The target is a DUF3291 domain-containing protein from Bacillales.

Target sequence: MALVSIYTVGRLNHHNDHPASREFFQVGNEVYRQATKSGLIEAFSPEGVPFPEETVKGIGSPILTLTVWRSLQSLYRFTYSGQHMQALRDRSRWIEPYPKKHLSYVVWWTEKVNDVSWEEAFKRYNYYIQHGPTPFAFDFKHAFDEKGEMFLIK

Starting binder sequence: SKKRLKKYLKKKLKILKKEGPKNGHKLFSEIYQKYIVTMALSSDGDDDEDKEIEKIFNKILKLFQ

Structure prediction before any mutation:
Amino acid sequence: MALVSIYTVGRLNHHNDHPASREFFQVGNEVYRQATKSGLIEAFSPEGVPFPEETVKGIGSPILTLTVWRSLQSLYRFTYSGQHMQALRDRSRWIEPYPKKHLSYVVWWTEKVNDVSWEEAFKRYNYYIQHGPTPFAFDFKHAFDEKGEMFLIK
Amino acid sequence: SKKRLKKYLKKKLKILKKEGPKNGHKLFSEIYQKYIVTMALSSDGDDDEDKEIEKIFNKILKLFQ
Repeated sequence: MALVSIYTVGRLNHHNDHPASREFFQVGNEVYRQATKSGLIEAFSPEGVPFPEETVKGIGSPILTLTVWRSLQSLYRFTYSGQHMQALRDRSRWIEPYPKKHLSYVVWWTEKVNDVSWEEAFKRYNYYIQHGPTPFAFDFKHAFDEKGEMFLIK
Repeated sequence: SKKRLKKYLKKKLKILKKEGPKNGHKLFSEIYQKYIVTMALSSDGDDDEDKEIEKIFNKILKLFQ
């Protein structure tokens, strides 16, 4: 059974010790705890990773996430429910609007956790930016099944 | 592991207190993500260890603006 990977990219709109940023870090703790109960299999630290140029310009710290999930449905359900849904509704309090017109994340099918790396994530996101959603790299609004056919996530 | 995370955070804290958080945004993001990933996925440690690790992280957080 295939796994699902997601890479997200963003930047805080305030310095790290600002009350808004501290709130974001608290929300992040709670969101990750919920994720471990909701189908999260693996998460990767960006230590030593070359950060995208657009994320290092500004007042706030870049936020990069790379996670692997048991299924597309579990990831989707986690994203749009509970603490994470509340975080999405409040995100403008913490997150600088991404300067590109593209979505700030990308999703793809993954056979094994060992296939996942930051290099692969950047490759998937760059492909998504260049070509839009495809079976190789997609988003929740334009999802593809394992056979490469479009469908709506339920 | 949480044991390795605590050692890592203590080391970073010493360096940051001595030299300051030069080029700080990338460094903070690396530290934060290592902290949050480890605390979420590692099964070792108890409540007291978790609280101690959180204290160290908060000290690091205060050094970045």

All structures and effects on binding described here are computed predictions, not measurements.

The first candidate makes the changes F28Y and L41F in the binder's second helix, and it ranks lower than the starting design. One change adds a hydroxyl and the other an aromatic ring. Neither design is placed reliably on the target, so contacts cannot explain the difference. The starting design remains the parent sequence.

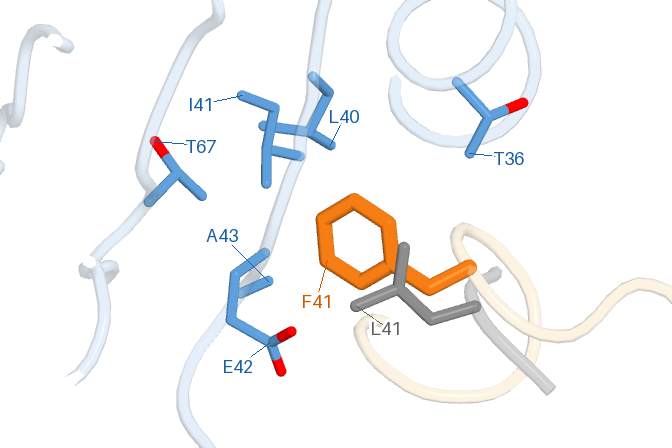
L41F near target T36, L40, I41 and A43, with the old side chain in gray, the new one in orange and target residues in blue. These views use one predicted model apiece and draw its polar contacts as dashes; the text follows the consensus of the predictions, so the two can differ.

With K26R and F28Y in helix 2 and Q65N at the C-terminus, computed binding goes down. The changes preserve charge while altering shape and hydrogen-bonding groups, but again there is no dependable complex to interpret.

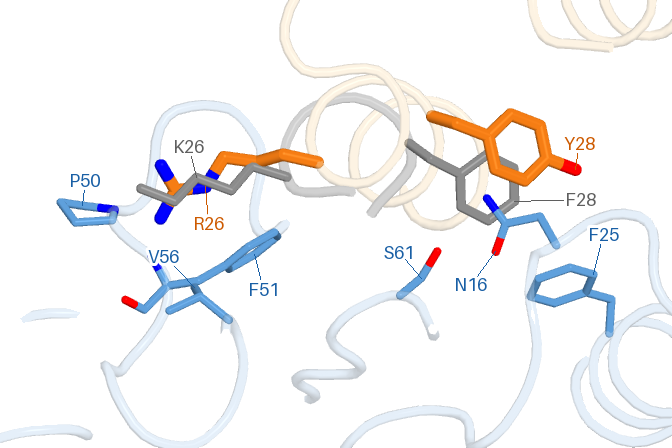
K26R and F28Y with target N16, F25, F51 and S61.

Combining H25N and V37I, both in helix 2, gives much higher predicted affinity. The binder now takes up a well-defined position. Its N25 hydrogen-bonds to the backbone of target G58, I59 and G60, and uses its own backbone to bond with target S61. Further along, binder I37 rests against target Y32, A43, F44 and S45. A small amide suits exposed backbone, and isoleucine offers more nonpolar surface than valine, so either or both could be anchoring the helix. This candidate becomes the parent sequence.

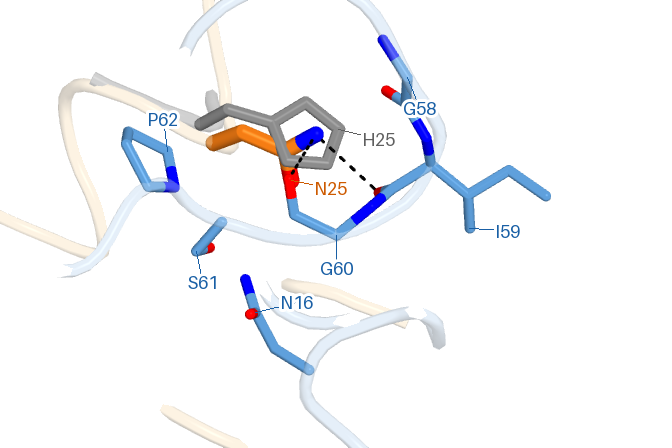
H25N beside target G58, I59, G60 and S61.

A candidate carrying S29M, K34H and Q65H is predicted to bind far worse. In the parent sequence, S29 lies against target F51 and P62 and hydrogen-bonds to the latter's backbone. Methionine lacks that hydroxyl and meets target F25 and S61 instead. Binder K34 forms a salt bridge with target E47, which the mostly neutral histidine only grazes, and binder H65 touches target D17 without glutamine's hydrogen bond. These polar losses may outweigh a new salt bridge from binder K12 to target E47.

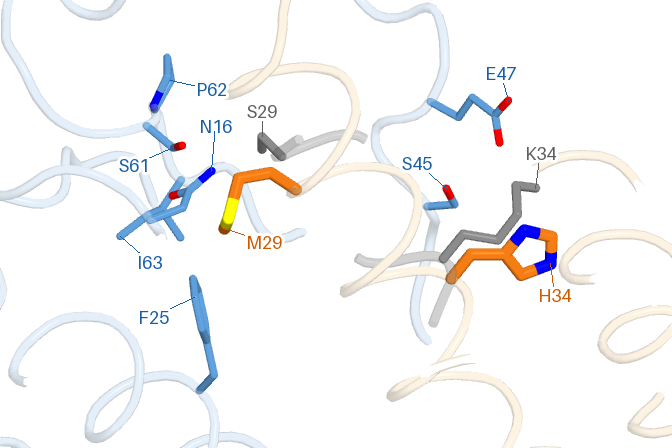
S29M and K34H with target F25, E47, S61 and P62.

Pairing K26R with F28Y sends computed binding sharply down. Binder K26 leans on target F51 in the parent sequence, while F28 sits against target N16 and F25. The candidate has no reliable placement. Tyrosine's hydroxyl may be hard to accommodate beside the target's aromatic ring, though the pair does not isolate it.

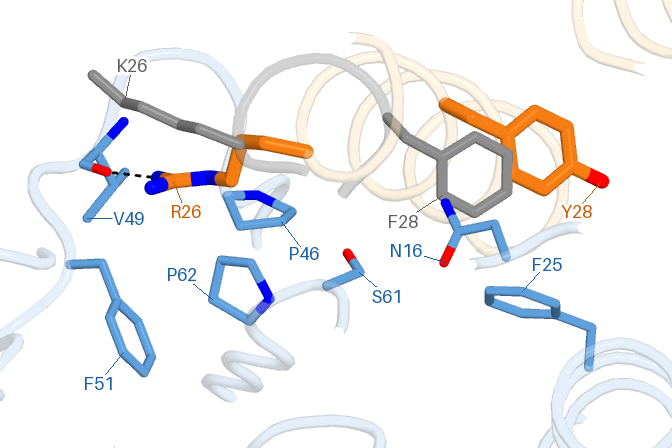
K26R and F28Y among target N16, F25, F51 and P62.

The next candidate, with N25D, E30A and K34R along helix 2, ranks far lower, and its position on the target is uncertain. Unlike binder N25, aspartate cannot donate a side-chain hydrogen bond to the target's backbone. Alanine removes the carboxylate with which binder E30 bonds to the backbone of target G48. Either loss could matter, whereas arginine at least keeps the positive charge facing target E47.

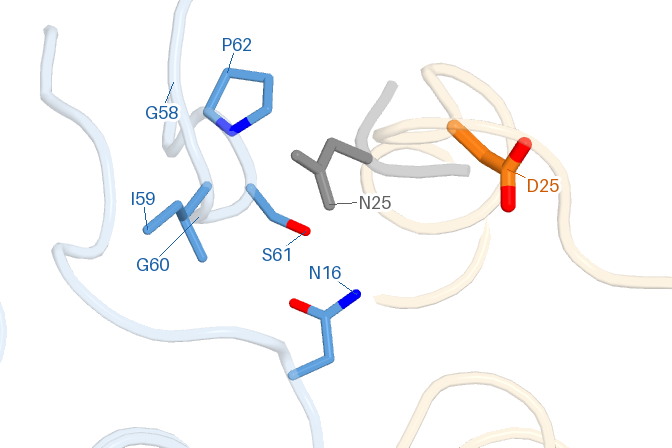
N25D near target G58, I59, G60 and S61, with the candidate laid onto the parent sequence's pose.

Predicted affinity is much lower with F28Y and D47E, and the complex is no longer well defined. Binder D47, in helix 3, has no consistent contact with the target, and glutamate keeps its charge. Suspicion therefore falls more on the hydroxyl added where binder F28 meets target N16 and F25.

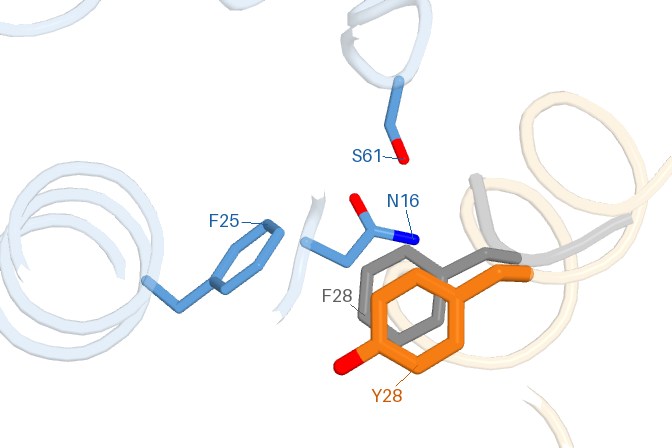
F28Y beside target N16, F25 and S61.

When F28Y comes with Q65N, the candidate ranks far lower. Here the complex can be read, and tyrosine still lies against target N16 and F25. The shorter binder N65 touches target D17 but loses the hydrogen bond. Elsewhere, binder L61 parts from target N16 and R22, and binder I37 from target F44. This suggests that a change can keep its own partners while disturbing the fit around it.

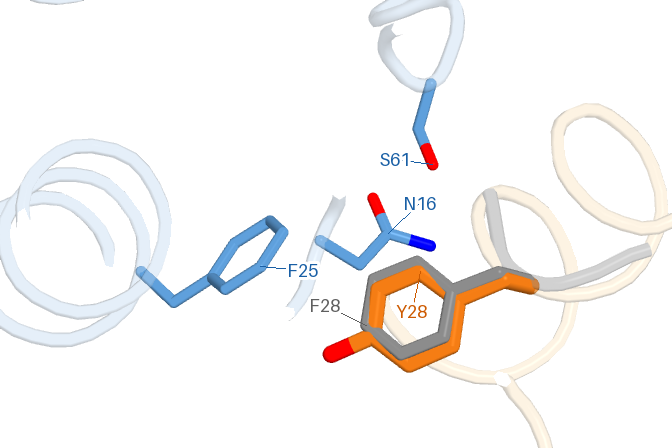
Binder position 28 with the change F28Y, alongside target N16, F25 and S61.

Together, N25K, S29W and E30K bring computed binding down steeply, leaving no dependable placement. All three original side chains hydrogen-bond to target backbone: N25 at G58 to G60, S29 at P62 and E30 at G48. Such bonds depend on reach and direction, which a long lysine, a bulky indole and a charge reversal are unlikely to preserve.

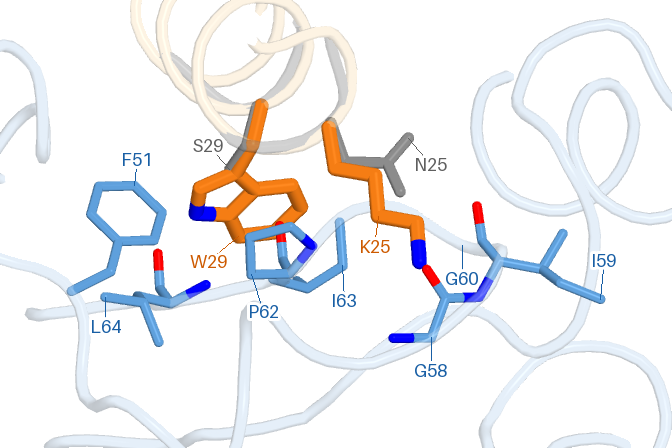
N25K and S29W near target F51, G58, G60 and P62, with the candidate overlaid on the parent sequence's pose.

With Y8W in helix 1 and K26R in helix 2, the binder is predicted to bind much worse. Binder Y8 hydrogen-bonds to target E47, while tryptophan hardly reaches it. Arginine keeps lysine's contact with target F51. Binder N25 also loses its bond to target G58, and binder I37 draws away from target F44 and S45, so the cost may be spread across the interface.

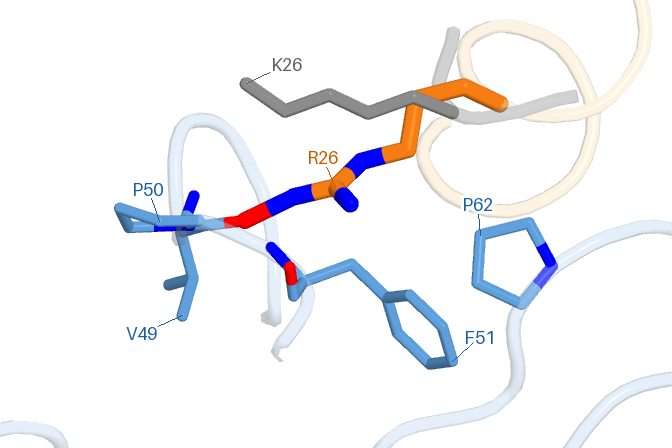
K26R next to target V49, P50, F51 and P62.

With G24K in the loop before helix 2, plus K26R and L41F, predicted affinity is higher. Binder L41 touches only target A43, whereas phenylalanine spreads over target T36, L40, I41 and E42. Binder R26 stays against target F51, and position 24 has no lasting contact before or after. Binder E30 gains contacts with target S45 and P46, although binder Y8 lets go of target E47.

The ring's broader coverage is a plausible source of the gain, but it is not tested alone. L41F and K26R have both appeared in lower-ranking candidates, so the accompanying sequence matters. All three changes pass into the new parent sequence.

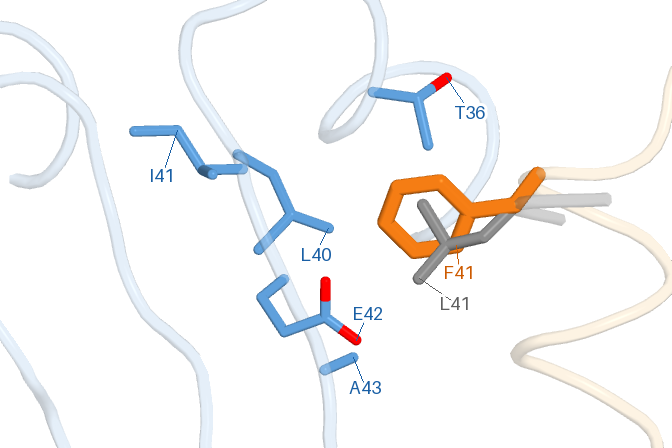
L41F with target T36, L40, I41, E42 and A43.

The changes F41S and F57I make the candidate rank far lower. Serine is too small and polar to cover the patch around target L40 and I41, and F57I removes a helix 3 ring that contacts target F25. The loss of aromatic surface at separate sites may be why the binder no longer settles into a clear position.

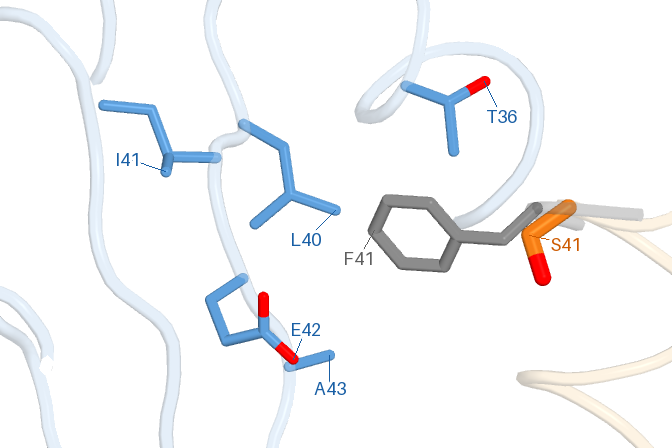
F41S facing target T36, L40, I41 and E42.

Computed binding goes far down with R26W, Y35Q and L61E, and the placement becomes unreliable. In the parent sequence, R26 meets target F51, Y35 only brushes target N29, and L61 in helix 3 nestles against target N16, R22 and F25. A carboxylate beside target F25 could be costly, as could a rigid indole in place of the flexible arginine.

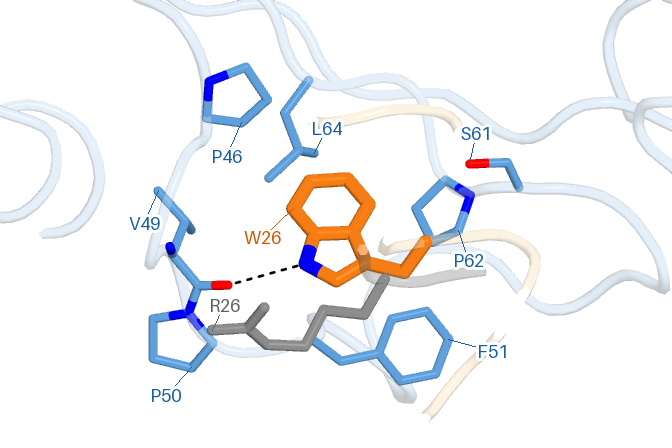
R26W among target V49, P50, F51 and P62.

Introducing K34R and M39Y in helix 2 makes computed binding go up. Binder K34's salt bridge with target E47 gives way to glancing contact between arginine and target S45 and E47. Binder K12 now pairs with that glutamate, and binder I37 regains target S45. Position 39 has no stable target contact as either residue. The contacts explain little here, since the K12 bridge also appears in the much lower-ranking candidate containing K34H. Both changes are carried forward into the parent sequence.

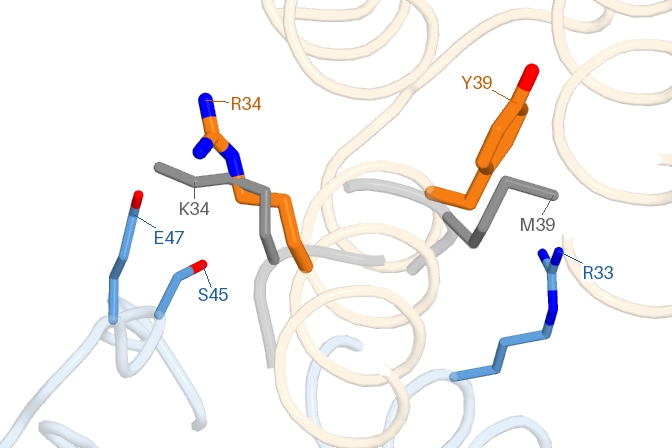
K34R and M39Y with target R33, S45 and E47.

A candidate with E30I and A40Q has much lower predicted affinity and no well-defined complex. Binder E30 lies along target P46 and E47 and bonds to the backbone of target G48, which isoleucine's side chain cannot do. Binder A40 sits against target Y32, with its backbone hydrogen-bonded to target T36. Such a close approach may leave little room for glutamine.

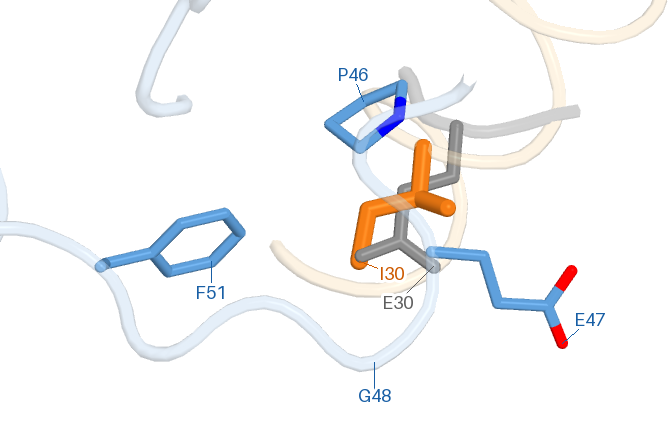
E30I beside target P46, E47, G48 and F51.

Q33V, I37Y and A40T, on successive turns of helix 2, give a design predicted to bind far worse. Valine cannot reproduce the hydrogen bond from binder Q33 to the backbone of target L64. The other changes add bulk and hydroxyls where binder I37 and A40 meet target Y32. Crowding is plausible, but the candidate's position is too uncertain to confirm it.

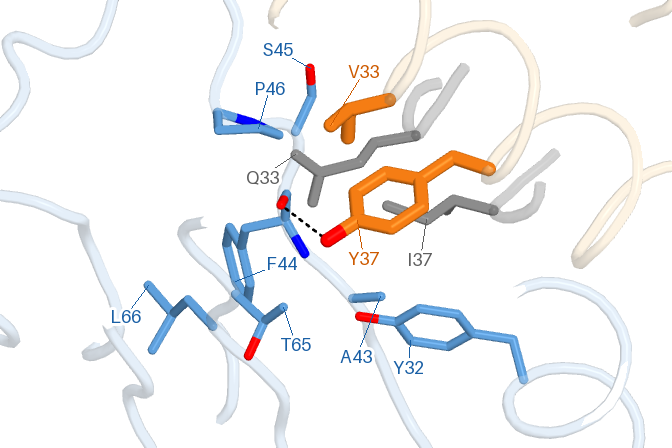
I37Y and Q33V with target Y32, A43, S45 and P46.

With K24E in the loop and F64W near the end of helix 3, the candidate ranks much lower. Tryptophan keeps phenylalanine's contact with target N16, the new glutamate skims that same residue, and binder Y8 gains contact with target E47. Despite the charge reversal and larger ring, these small contact differences do not account for the drop.

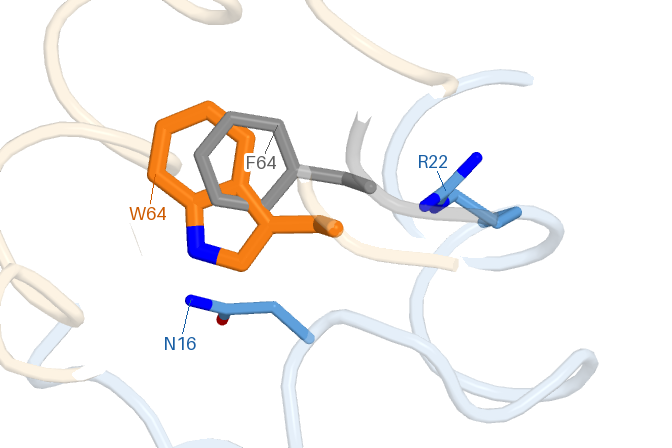
F64W near target N16 and R22.

Predicted affinity is far lower for S29F, R34Q and I37Q, which leave no trustworthy placement. In the current parent sequence, S29 touches target F25 and hydrogen-bonds to target S61, a role that a large nonpolar ring seems ill suited to fill. R34Q removes a positive charge near target E47, and I37Q puts a polar amide where isoleucine meets target Y32 and A43. Any of these could contribute.

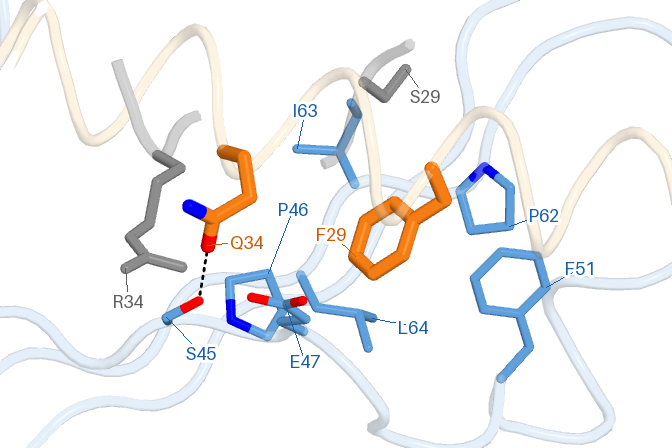
S29F and R34Q with target S45, E47, F51 and P62.

The combination of Y8N and S29Y ranks far lower, and its binding position is unresolved. Binder Y8 has only marginal contact with target E47, which makes S29Y the likelier cause. Tyrosine retains a hydroxyl but holds it much farther from the helix, probably too far to replace serine's bond to target S61.

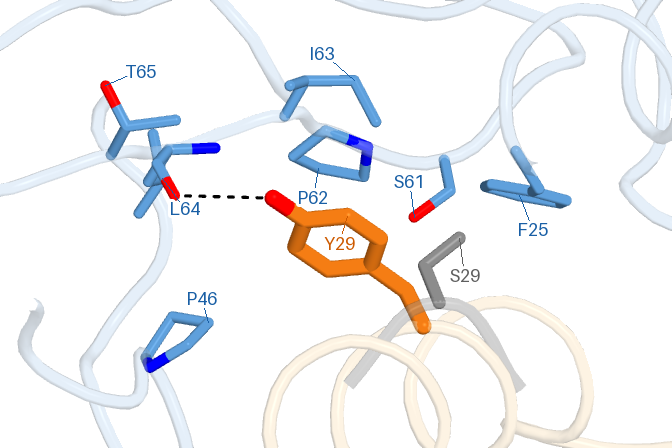
S29Y among target F25, S61, P62 and L64.

The best design overall is the parent sequence produced by K34R and M39Y, which also carries G24K, H25N, K26R, V37I and L41F. It is predicted to bind far better than the starting design, with a confidently modelled interface.

Final binder sequence: SKKRLKKYLKKKLKILKKEGPKNKNRLFSEIYQRYIITYAFSSDGDDDEDKEIEKIFNKILKLFQ

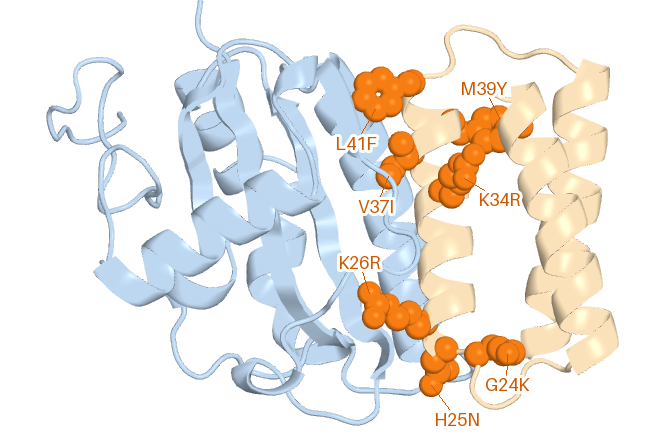
The whole final complex, with the target in pale blue, the binder in pale orange and side chains that differ from the start as orange spheres.

Against this target, the predictions favor a binder whose second helix presents a polar stretch followed by a nonpolar one. In the final model, binder N25 hydrogen-bonds to target H15 and binder S29 to target S61, while binder R26, E30 and Q33 bond to the backbone of target V49, G48 and L64, respectively. Some of these partners shift between models, so the preferred side chains are clearer than the exact bonds: a small amide at 25, serine at 29 and longer polar residues at 26, 30 and 33.

In the nonpolar stretch, the models favor isoleucines at binder positions 36 and 37 and a small alanine at 40, all gathered around target Y32, with phenylalanine at 41 covering target T36 and L40 to A43. Binder F28 and Y32 supply aromatic contacts to target F25, binder F64 meets target N16, and binder K12 offers a positive charge to target E47.

The predictions disfavor candidates with bulk at binder position 29, charge at 25, loss of glutamate at 30, polar side chains at 37, 40 or 41, or tyrosine at 28. Because every candidate combines changes, these preferences are inferred from combinations, and none is established for a single residue alone.